The target was a type II toxin-antitoxin system MqsR family toxin from Spirochaetota.

Target sequence: MNNIIAAQLFIQRLKPLLEQNKVVFDPRNQKTMRFLLEEDMDESDVFEYLRKLDSSNYYDGPKADRNGEAGDIMMFLYPYEKTRIYIKLKIWTDKNGDFGAVISFHEEGDYD

Starting antibody Fv, numbered sequentially along each chain: VH: QVQLQESGPGLVKPSQTLSLTCSFSGFSLSTGDVGVGWIRQPSGKGLEWLAYIYSGGLEVYNPSLKSRLTISKDTSKNQVSLKITSVTAADTAVYFCARLRLLKTDYWGQGTLVTVSS VL: DIQMTQSTSSLSASVGDRVTITCRASQRGEISVAWYQQKPGKAVKLLIYYTDIRQSGVPSRFSGSGSGTDYTLTISSLQQEDFATYFCQQVDYISFTFGQGTKLEIK

Predicted complex (target, then binder):
Amino acid sequence: MNNIIAAQLFIQRLKPLLEQNKVVFDPRNQKTMRFLLEEDMDESDVFEYLRKLDSSNYYDGPKADRNGEAGDIMMFLYPYEKTRIYIKLKIWTDKNGDFGAVISFHEEGDYD
Amino acid sequence: QVQLQESGPGLVKPSQTLSLTCSFSGFSLSTGDVGVGWIRQPSGKGLEWLAYIYSGGLEVYNPSLKSRLTISKDTSKNQVSLKITSVTAADTAVYFCARLRLLKTDYWGQGTLVTVSS
Amino acid sequence: DIQMTQSTSSLSASVGDRVTITCRASQRGEISVAWYQQKPGKAVKLLIYYTDIRQSGVPSRFSGSGSGTDYTLTISSLQQEDFATYFCQQVDYISFTFGQGTKLEIK
């Protein structure tokens, strides 16, 4: 229950960042970049899915960054064709304001 | 038709600030997950990344040089600039700018030589 | 930060040879690796990104592979135009570290 509210607040923080081009990709997730290539998706396609997120897509989190770095991590599952897309996002504060990162955007079943 | 071109002073005296400008065409910093980076290469040596700036204003610096680097962008002019303070002979190199898209550094300029000499 | 080591600075080969260039990461983990070709007087060219995906327009004789700490660029049948310097790079959204380079020379 509290995690659903946390997901709602996370999404409220995320949406302005999308409009400001402040969401970047983490390429160390090769599943994500492979998925985008295989599905012929670019960044605008990914951001369109992120704009559609709501708390019903909540899967897991909030979690702290694995290395103790600043930032909030939240995970979602979004319907896609015959499966779901696993979406793992981070929001953190930098000297130039808040930023987001797409850590994972790939077929469910391969969680990191 | 993505193109990037570096411009710089050619010669800079020690202790001064080196200023470089990357002018580009065929893309814009008004769209998401696009950026421009700076990489340098001293004569006969390897490539060293310096800094990247994303369209949304995220600035990323090589930690070994961060205290001396400032990257900035002018989206309306399709330009990205780099400043390196307190230069020494170790900063003599060819300087490249390059496009970053979906974390691929896919298009590079031809490079501009900067020599730090008394 | 992850360091990328290309322990071979220079490699001699003949046209038609299969060539493998190696790059070693200082840390195990998920690493996105890119490979670049540099020739005198030419713009640096991206060959491989995300470890094993060939950039558009790059000949099929170029391939990338690797996992853990060990990554390779392979040229399956060396052509005259492939004599150049090759760099690996570790890439994430906050770090873009290059290896030292491997110069591929005519034997």
């Amino acid at each position: 229950m509290n995690n659903i509210i946390a997901a709602q607040l996370f999404i409220q923080r995320l949406k302005p960042l999308l409009e400001q081009n402040k969401v970047v990709f983490d390429p160390r997730n090769q599943k994500t970049m492979r998925f985008l290539l295989e599905e012929d998706m670019d960044e605008s396609d990914v951001f369109e899915y992120l704009r559609k997120l709501d708390s019903s897509n909540y899967y897991d989190g909030p979690k702290a960054d694995r290395n103790g770095e600043a930032g909030d991590i939240m995970m979602f599952l979004y319907p896609y064709e015959k499966t779901r897309i696993y979406i793992k996002l981070k929001i953190w504060t930098d000297k130039n304001g808040d930023f987001g990162a797409v850590i994972s955007f790939h077929e469910e079943g391969d969680y990191d | 038709q993505v193109q990037l071109q570096e411009s710089g002073p050619g010669l800079v005296k020690p202790s001064q600030t080196l200023s470089l400008t990357c002018s580009f065409s065929g893309f814009s910093l008004s769209t998401g997950d696009v950026g421009v980076g700076w990489i340098r290469q001293p004569s006969g040596k390897g490539l060293e990344w310096l800094a990247y700036i994303y369209s949304g204003g995220l600035e990323v610096y090589n930690p070994s040089l961060k205290s001396r680097l400032t990257i900035s962008k002018d989206t309306s002019k399709n330009q990205v600039s780099l400043k390196i303070t307190s230069v020494t002979a170790a900063d003599t190199a060819v300087y490249f700018c390059a496009r970053l898209r979906l974390l691929k550094t896919d298009y590079w300029g031809q490079g501009t030589l900067v020599t730090v000499s008394s | 930060d992850i360091q990328m080591t290309q322990s071979t600075s220079s490699l001699s080969a003949s046209v038609g040879d299969r060539v493998t260039i190696t790059c070693r990461a200082s840390q195990r983990g998920e690493i996105s690796v890119a490979w670049y070709q540099q020739k005198p007087g030419k713009a640096v060219k991206l060959l491989i990104y995300y470890t094993d995906i060939r950039q558009s327009g790059v000949p099929s004789r170029f391939s990338g592979s690797g996992s853990g700490t060990d990554y390779t660029l392979t040229i399956s049948s060396l052509q005259q135009e492939d004599f150049a310097t090759y760099f690996c790079q570790q890439v994430d959204y906050i770090s873009f570290t290059f290896g030292q380079g491997t110069k591929l020379e005519i034997k």

Binding was never measured, and all structures and outcomes described here are computed predictions.

Variant 1 combined heavy G57S with light Q90D, and the modelled interface was about as good as that of the starting design, which remained the current lead. The backbone hydrogen bond from heavy G57 to target N96 faded to a slight touch, while heavy D33 and L102 gained packing on target E43. Light position 90 had no consistent target contact with either residue.

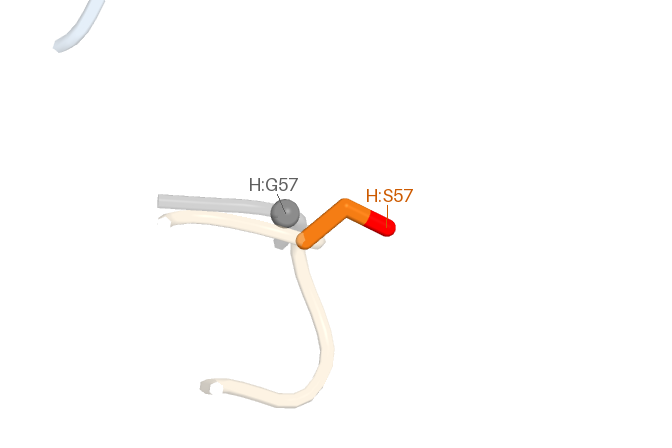
Heavy G57S, with the old residue in gray and the new in orange; target residues, blue in close-ups, are too distant to be drawn here. Each close-up shows one of several predicted models, with close polar atoms joined by dashes; only those that persist from model to model count as bonds in the text.

With heavy G56F in variant 2, the modelled interface deteriorated sharply. The glycine had formed a backbone-to-backbone hydrogen bond with target N21, whereas the variant could not be placed reliably on the target. The ring may not have fitted, or the loop may have needed glycine's backbone freedom.

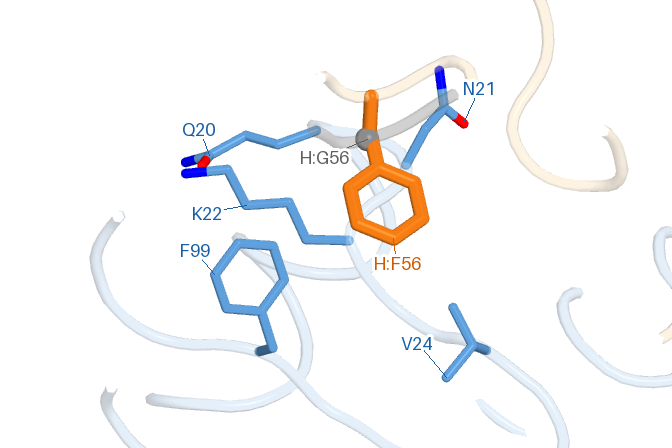
Heavy G56F with target Q20, N21, K22, V24 and F99.

Variant 3, heavy E59K, left the modelled interface essentially unchanged in quality. The glutamate's salt bridge with target K95 and hydrogen bond to target N96 both disappeared, and lysine found no lasting partner. Tolerance of a charge reversal suggested that these bonds contributed little.

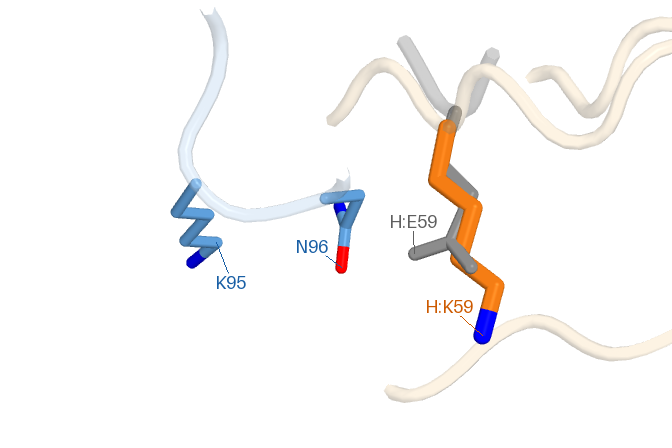
Heavy E59K with target K95 and N96.

Heavy E59A, in variant 4, also made no appreciable difference. Alanine gave up the same bonds to target K95 and N96 without adding a positive charge, supporting the view that the glutamate was dispensable.

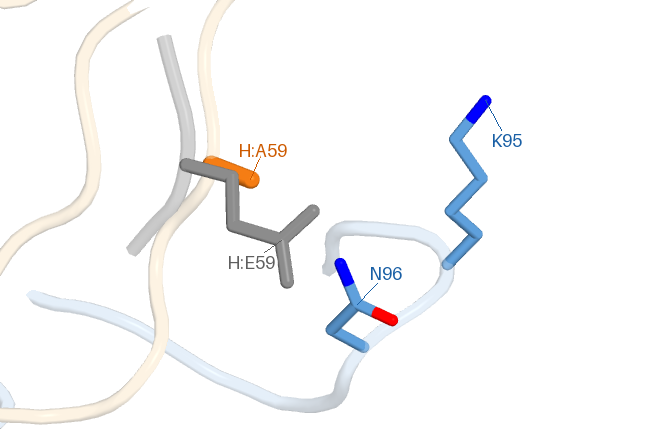
Heavy E59A with target K95 and N96.

Variant 5 paired heavy G32A with heavy S55I, and the modelled interface held level. Both original residues had only grazed the target, whereas the alanine packed against target F47 and the isoleucine against target N21. Heavy S30 lost its backbone hydrogen bond to target N21, which may have offset the added packing.

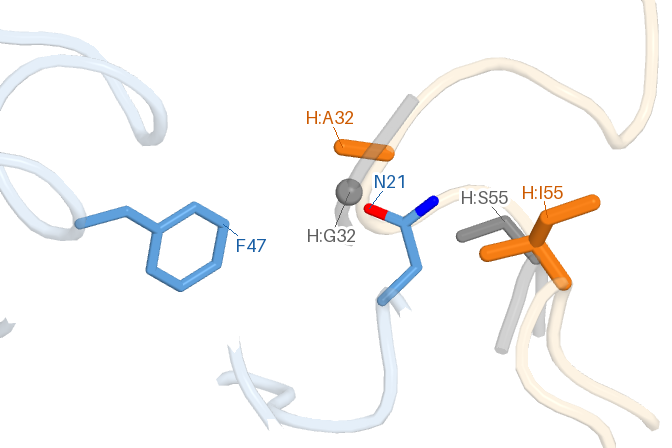
Heavy G32A and S55I with target N21 and F47.

The modelled interface neither improved nor deteriorated with light S32W in variant 6. Where serine had brushed target P27 and Q30, tryptophan lay along target P27 through Q30 and hydrogen-bonded to the P27 backbone. In a possible trade-off, heavy L103 stopped packing on target F25, as did light I53 on target L37.

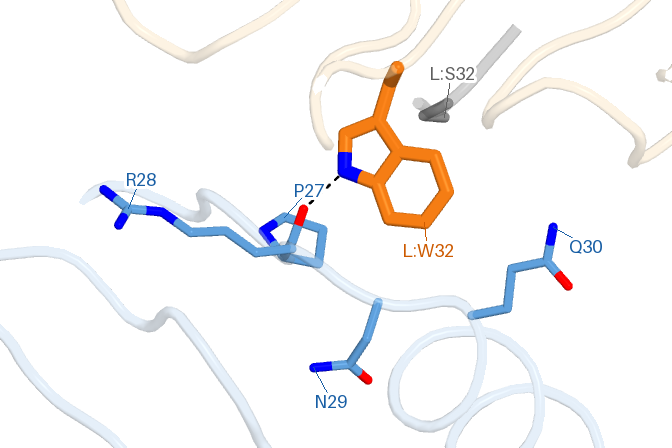
Light S32W with target P27, R28, N29 and Q30.

Variant 7 carried light D52G and I53L and was on a par with the current lead. The salt bridge from light D52 to target R34 vanished, and leucine only skimmed target L37, where isoleucine had packed. Heavy G56 lost its hydrogen bond to target N21. Heavy L102 gained packing on target E43, and heavy D33 shifted from target F25 to E43, bringing like charges together. The contacts did not explain why so much disruption was tolerated.

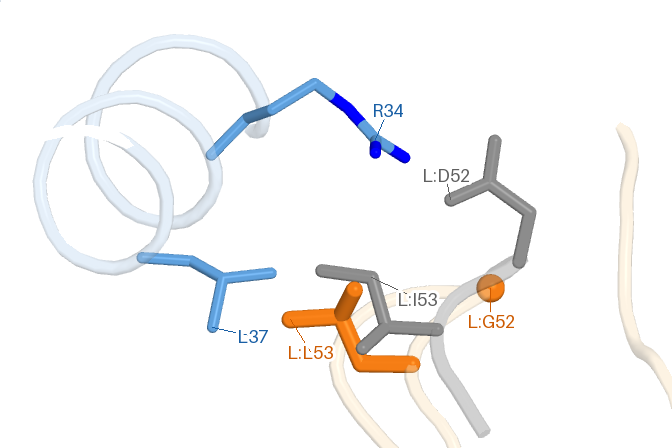
Light D52G and I53L with target R34 and L37.

Heavy E59T, in variant 8, had no clear effect. Threonine kept a hydrogen bond to target N96 but, being uncharged, could not form the salt bridge with target K95. The starting design was still the current lead.

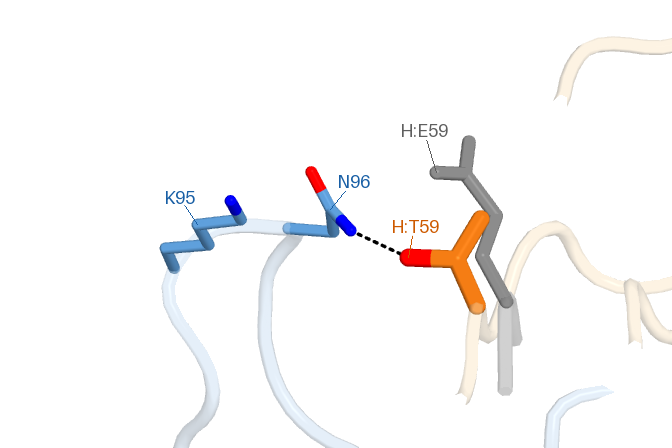
Heavy E59T with target K95 and N96.

Variant 9 introduced light D92S, and the modelled interface improved, making this the current lead. Aspartate had lightly touched target D26, P27 and R28, and serine stayed in marginal contact with D26 and P27. No new bond accounted for the gain, but removing a negative charge near target D26 plausibly relieved repulsion.

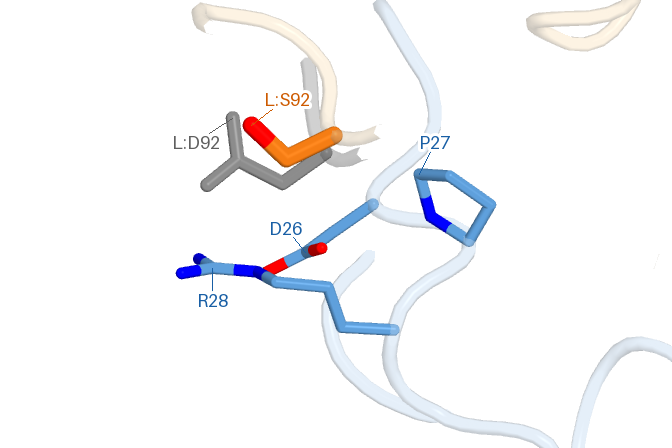
Light D92S with target D26, P27 and R28.

With heavy Y54L in variant 10, the modelled interface fared much as before, and the change was not kept. The smaller leucine lost most of the tyrosine's packing on target V24, and heavy L103 ceased to pack on target D26. Light S32 may have compensated by hydrogen-bonding to the backbone of target P27 and settling against target R28.

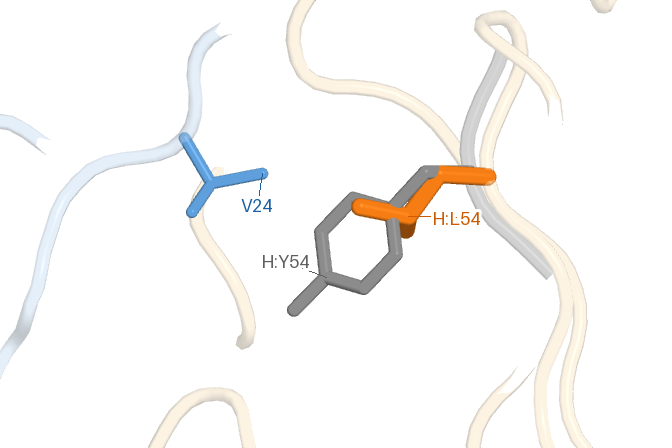
Heavy Y54L with target V24.

Variant 11, heavy G57S alone, roughly matched the current lead without replacing it. In this background glycine only brushed target N96 and F99, while serine made a backbone hydrogen bond to N96. That bond had been lost in variant 1, also with no net effect, so it appeared to matter little.

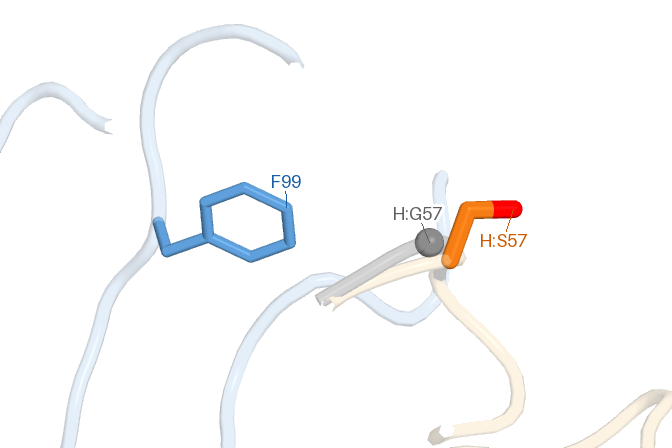
Heavy G57S with target F99.

Heavy G57L and light I53W came together in variant 12, and the modelled interface deteriorated. The leucine gained a backbone hydrogen bond to target N96, and the tryptophan covered target M33 as well as L37. However, light D52 lost its salt bridge with target R34, and heavy D33 formed a backbone hydrogen bond to target E43, with their negative charges close. Variant 7 had tolerated similar electrostatic losses, so added bulk may have contributed, although neither change could be singled out.

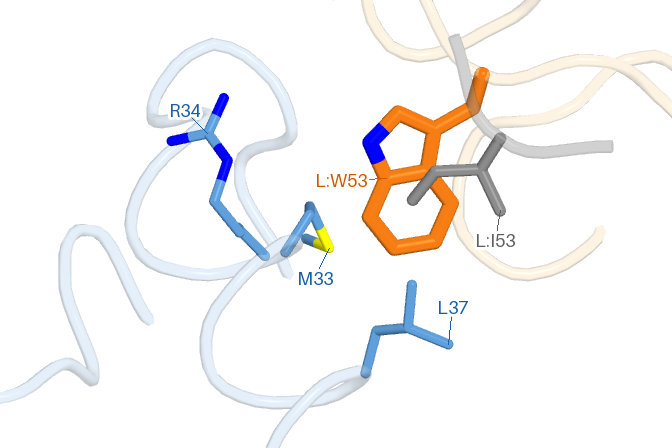
Light I53W with target M33, R34 and L37.

Heavy G32A on its own, in variant 13, improved the modelled interface and joined light D92S in the current lead. Glycine had scarcely reached target N21, whereas alanine packed on both N21 and F47, its methyl group probably filling a small gap beside the aromatic ring. Heavy S55I may have masked this benefit in variant 5, although that variant also lacked light D92S.

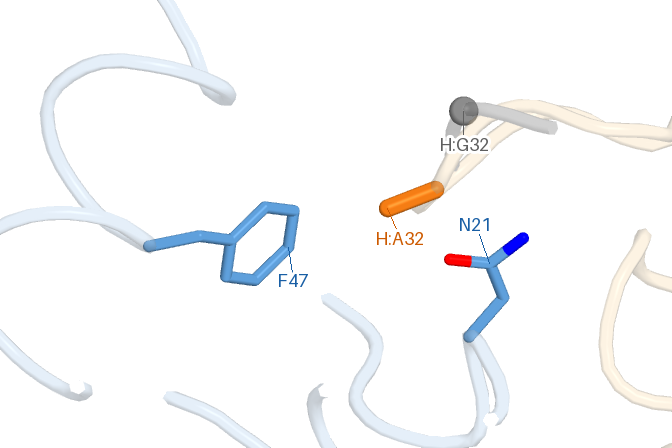
Heavy G32A with target N21 and F47.

Variant 14 carried heavy G56L, and the modelled interface deteriorated severely. In place of a complex with the glycine backbone bonded to target N21, no dependable arrangement emerged. Since variant 7 had lost that bond at no net cost, leucine and phenylalanine more likely failed through crowding or backbone strain.

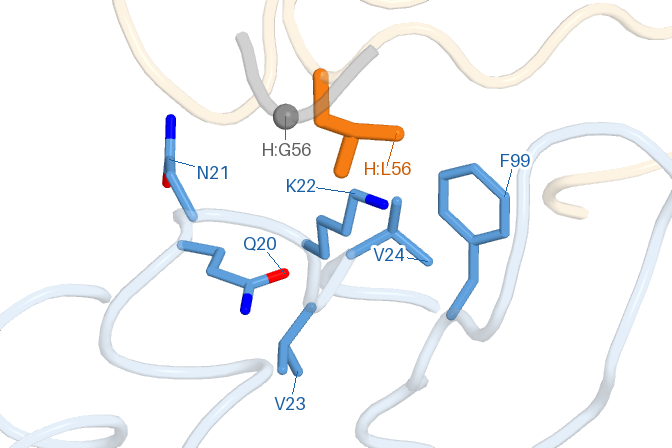
Heavy G56L with target Q20 through V24 and F99.

Heavy L102I, in variant 15, was neutral and was not carried forward. Isoleucine preserved the leucine's packing on target F25 and M33 and also reached target E43, while light Y49 lost its packing on target M33. Either aliphatic isomer seemed to suit this largely hydrophobic patch.

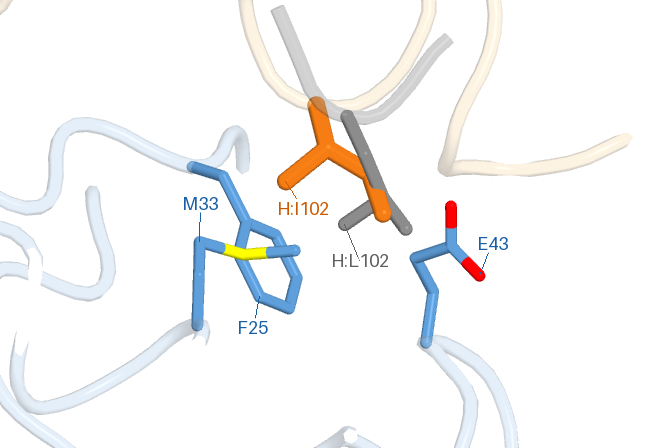
Heavy L102I with target F25, M33 and E43.

In variant 16, heavy L103G was combined with light R54L, and the modelled interface improved, so both entered the current lead. Heavy L103 had rested on target F25, D26 and P27, but glycine merely grazed P27. Light position 54 made no persistent target contact before or after. Light S32 and S92 gained packing on target R28, and light Y93 on target A101, while heavy D33 lost packing on target F47, and light Y49 and I53 on target M33. Removing the heavy-chain leucine may have let the light-chain loops seat better, but neither change was tested alone.

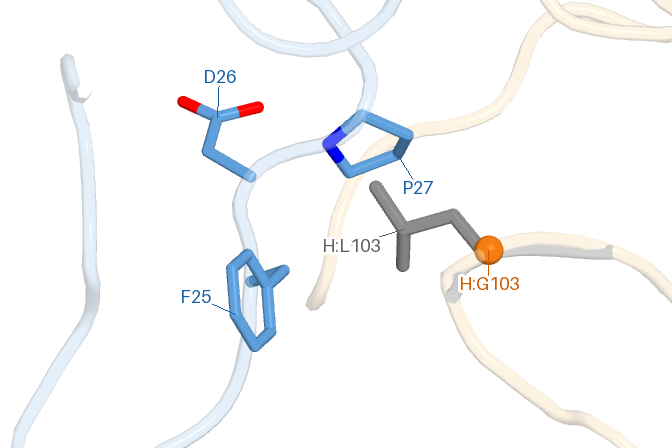
Heavy L103G with target F25, D26 and P27.

Variant 16 was the best design overall, carrying heavy G32A and L103G with light R54L and D92S. Its modelled interface was confidently predicted and greatly improved over the start.

Final sequence: VH: QVQLQESGPGLVKPSQTLSLTCSFSGFSLSTADVGVGWIRQPSGKGLEWLAYIYSGGLEVYNPSLKSRLTISKDTSKNQVSLKITSVTAADTAVYFCARLRLGKTDYWGQGTLVTVSS VL: DIQMTQSTSSLSASVGDRVTITCRASQRGEISVAWYQQKPGKAVKLLIYYTDILQSGVPSRFSGSGSGTDYTLTISSLQQEDFATYFCQQVSYISFTFGQGTKLEIK

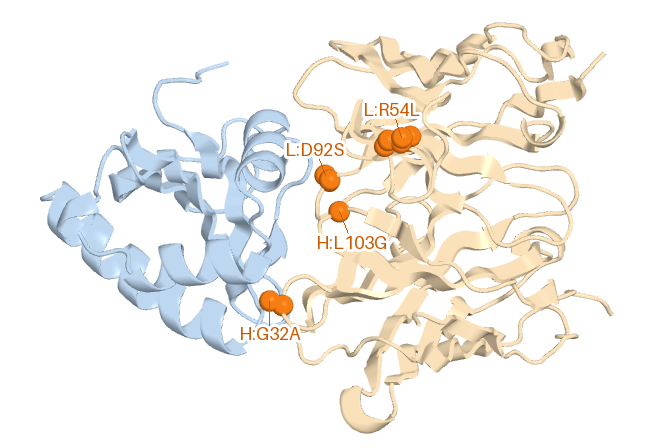
The final complex, with the target in pale blue, the binder in pale orange and side chains that differ from the start as orange spheres.

Against this target, the predictions favored small heavy-chain residues near target N21: glycine at heavy 56 for a close backbone approach, and alanine at heavy 32 to reach target F47. Nonpolar packing came from heavy L58 on target W92 and F99, heavy Y54 on target V24, and heavy L102 on target F25, with leucine tolerated at heavy 54 and isoleucine at heavy 102. Heavy R101, which was never varied, paired with target E43.

On the light chain, the predictions favored neutral serine over aspartate at position 92, beside the target D26 to R28 loop. Light Y50 lay against target P27 and M33, and light Y93 packed on target V24, D26, W92 and A101 while hydrogen-bonding to target K90, although no alternatives to these tyrosines were tried. Glycine at heavy 103 and leucine at light 54 were favored as a pair. The salt bridges from heavy E59 and light D52 appeared dispensable, and the broader contact of tryptophan at light 32 brought no predicted gain. The changes to avoid were a bulky side chain at heavy 56 and, less severely, leucine at heavy 57 combined with tryptophan at light 53.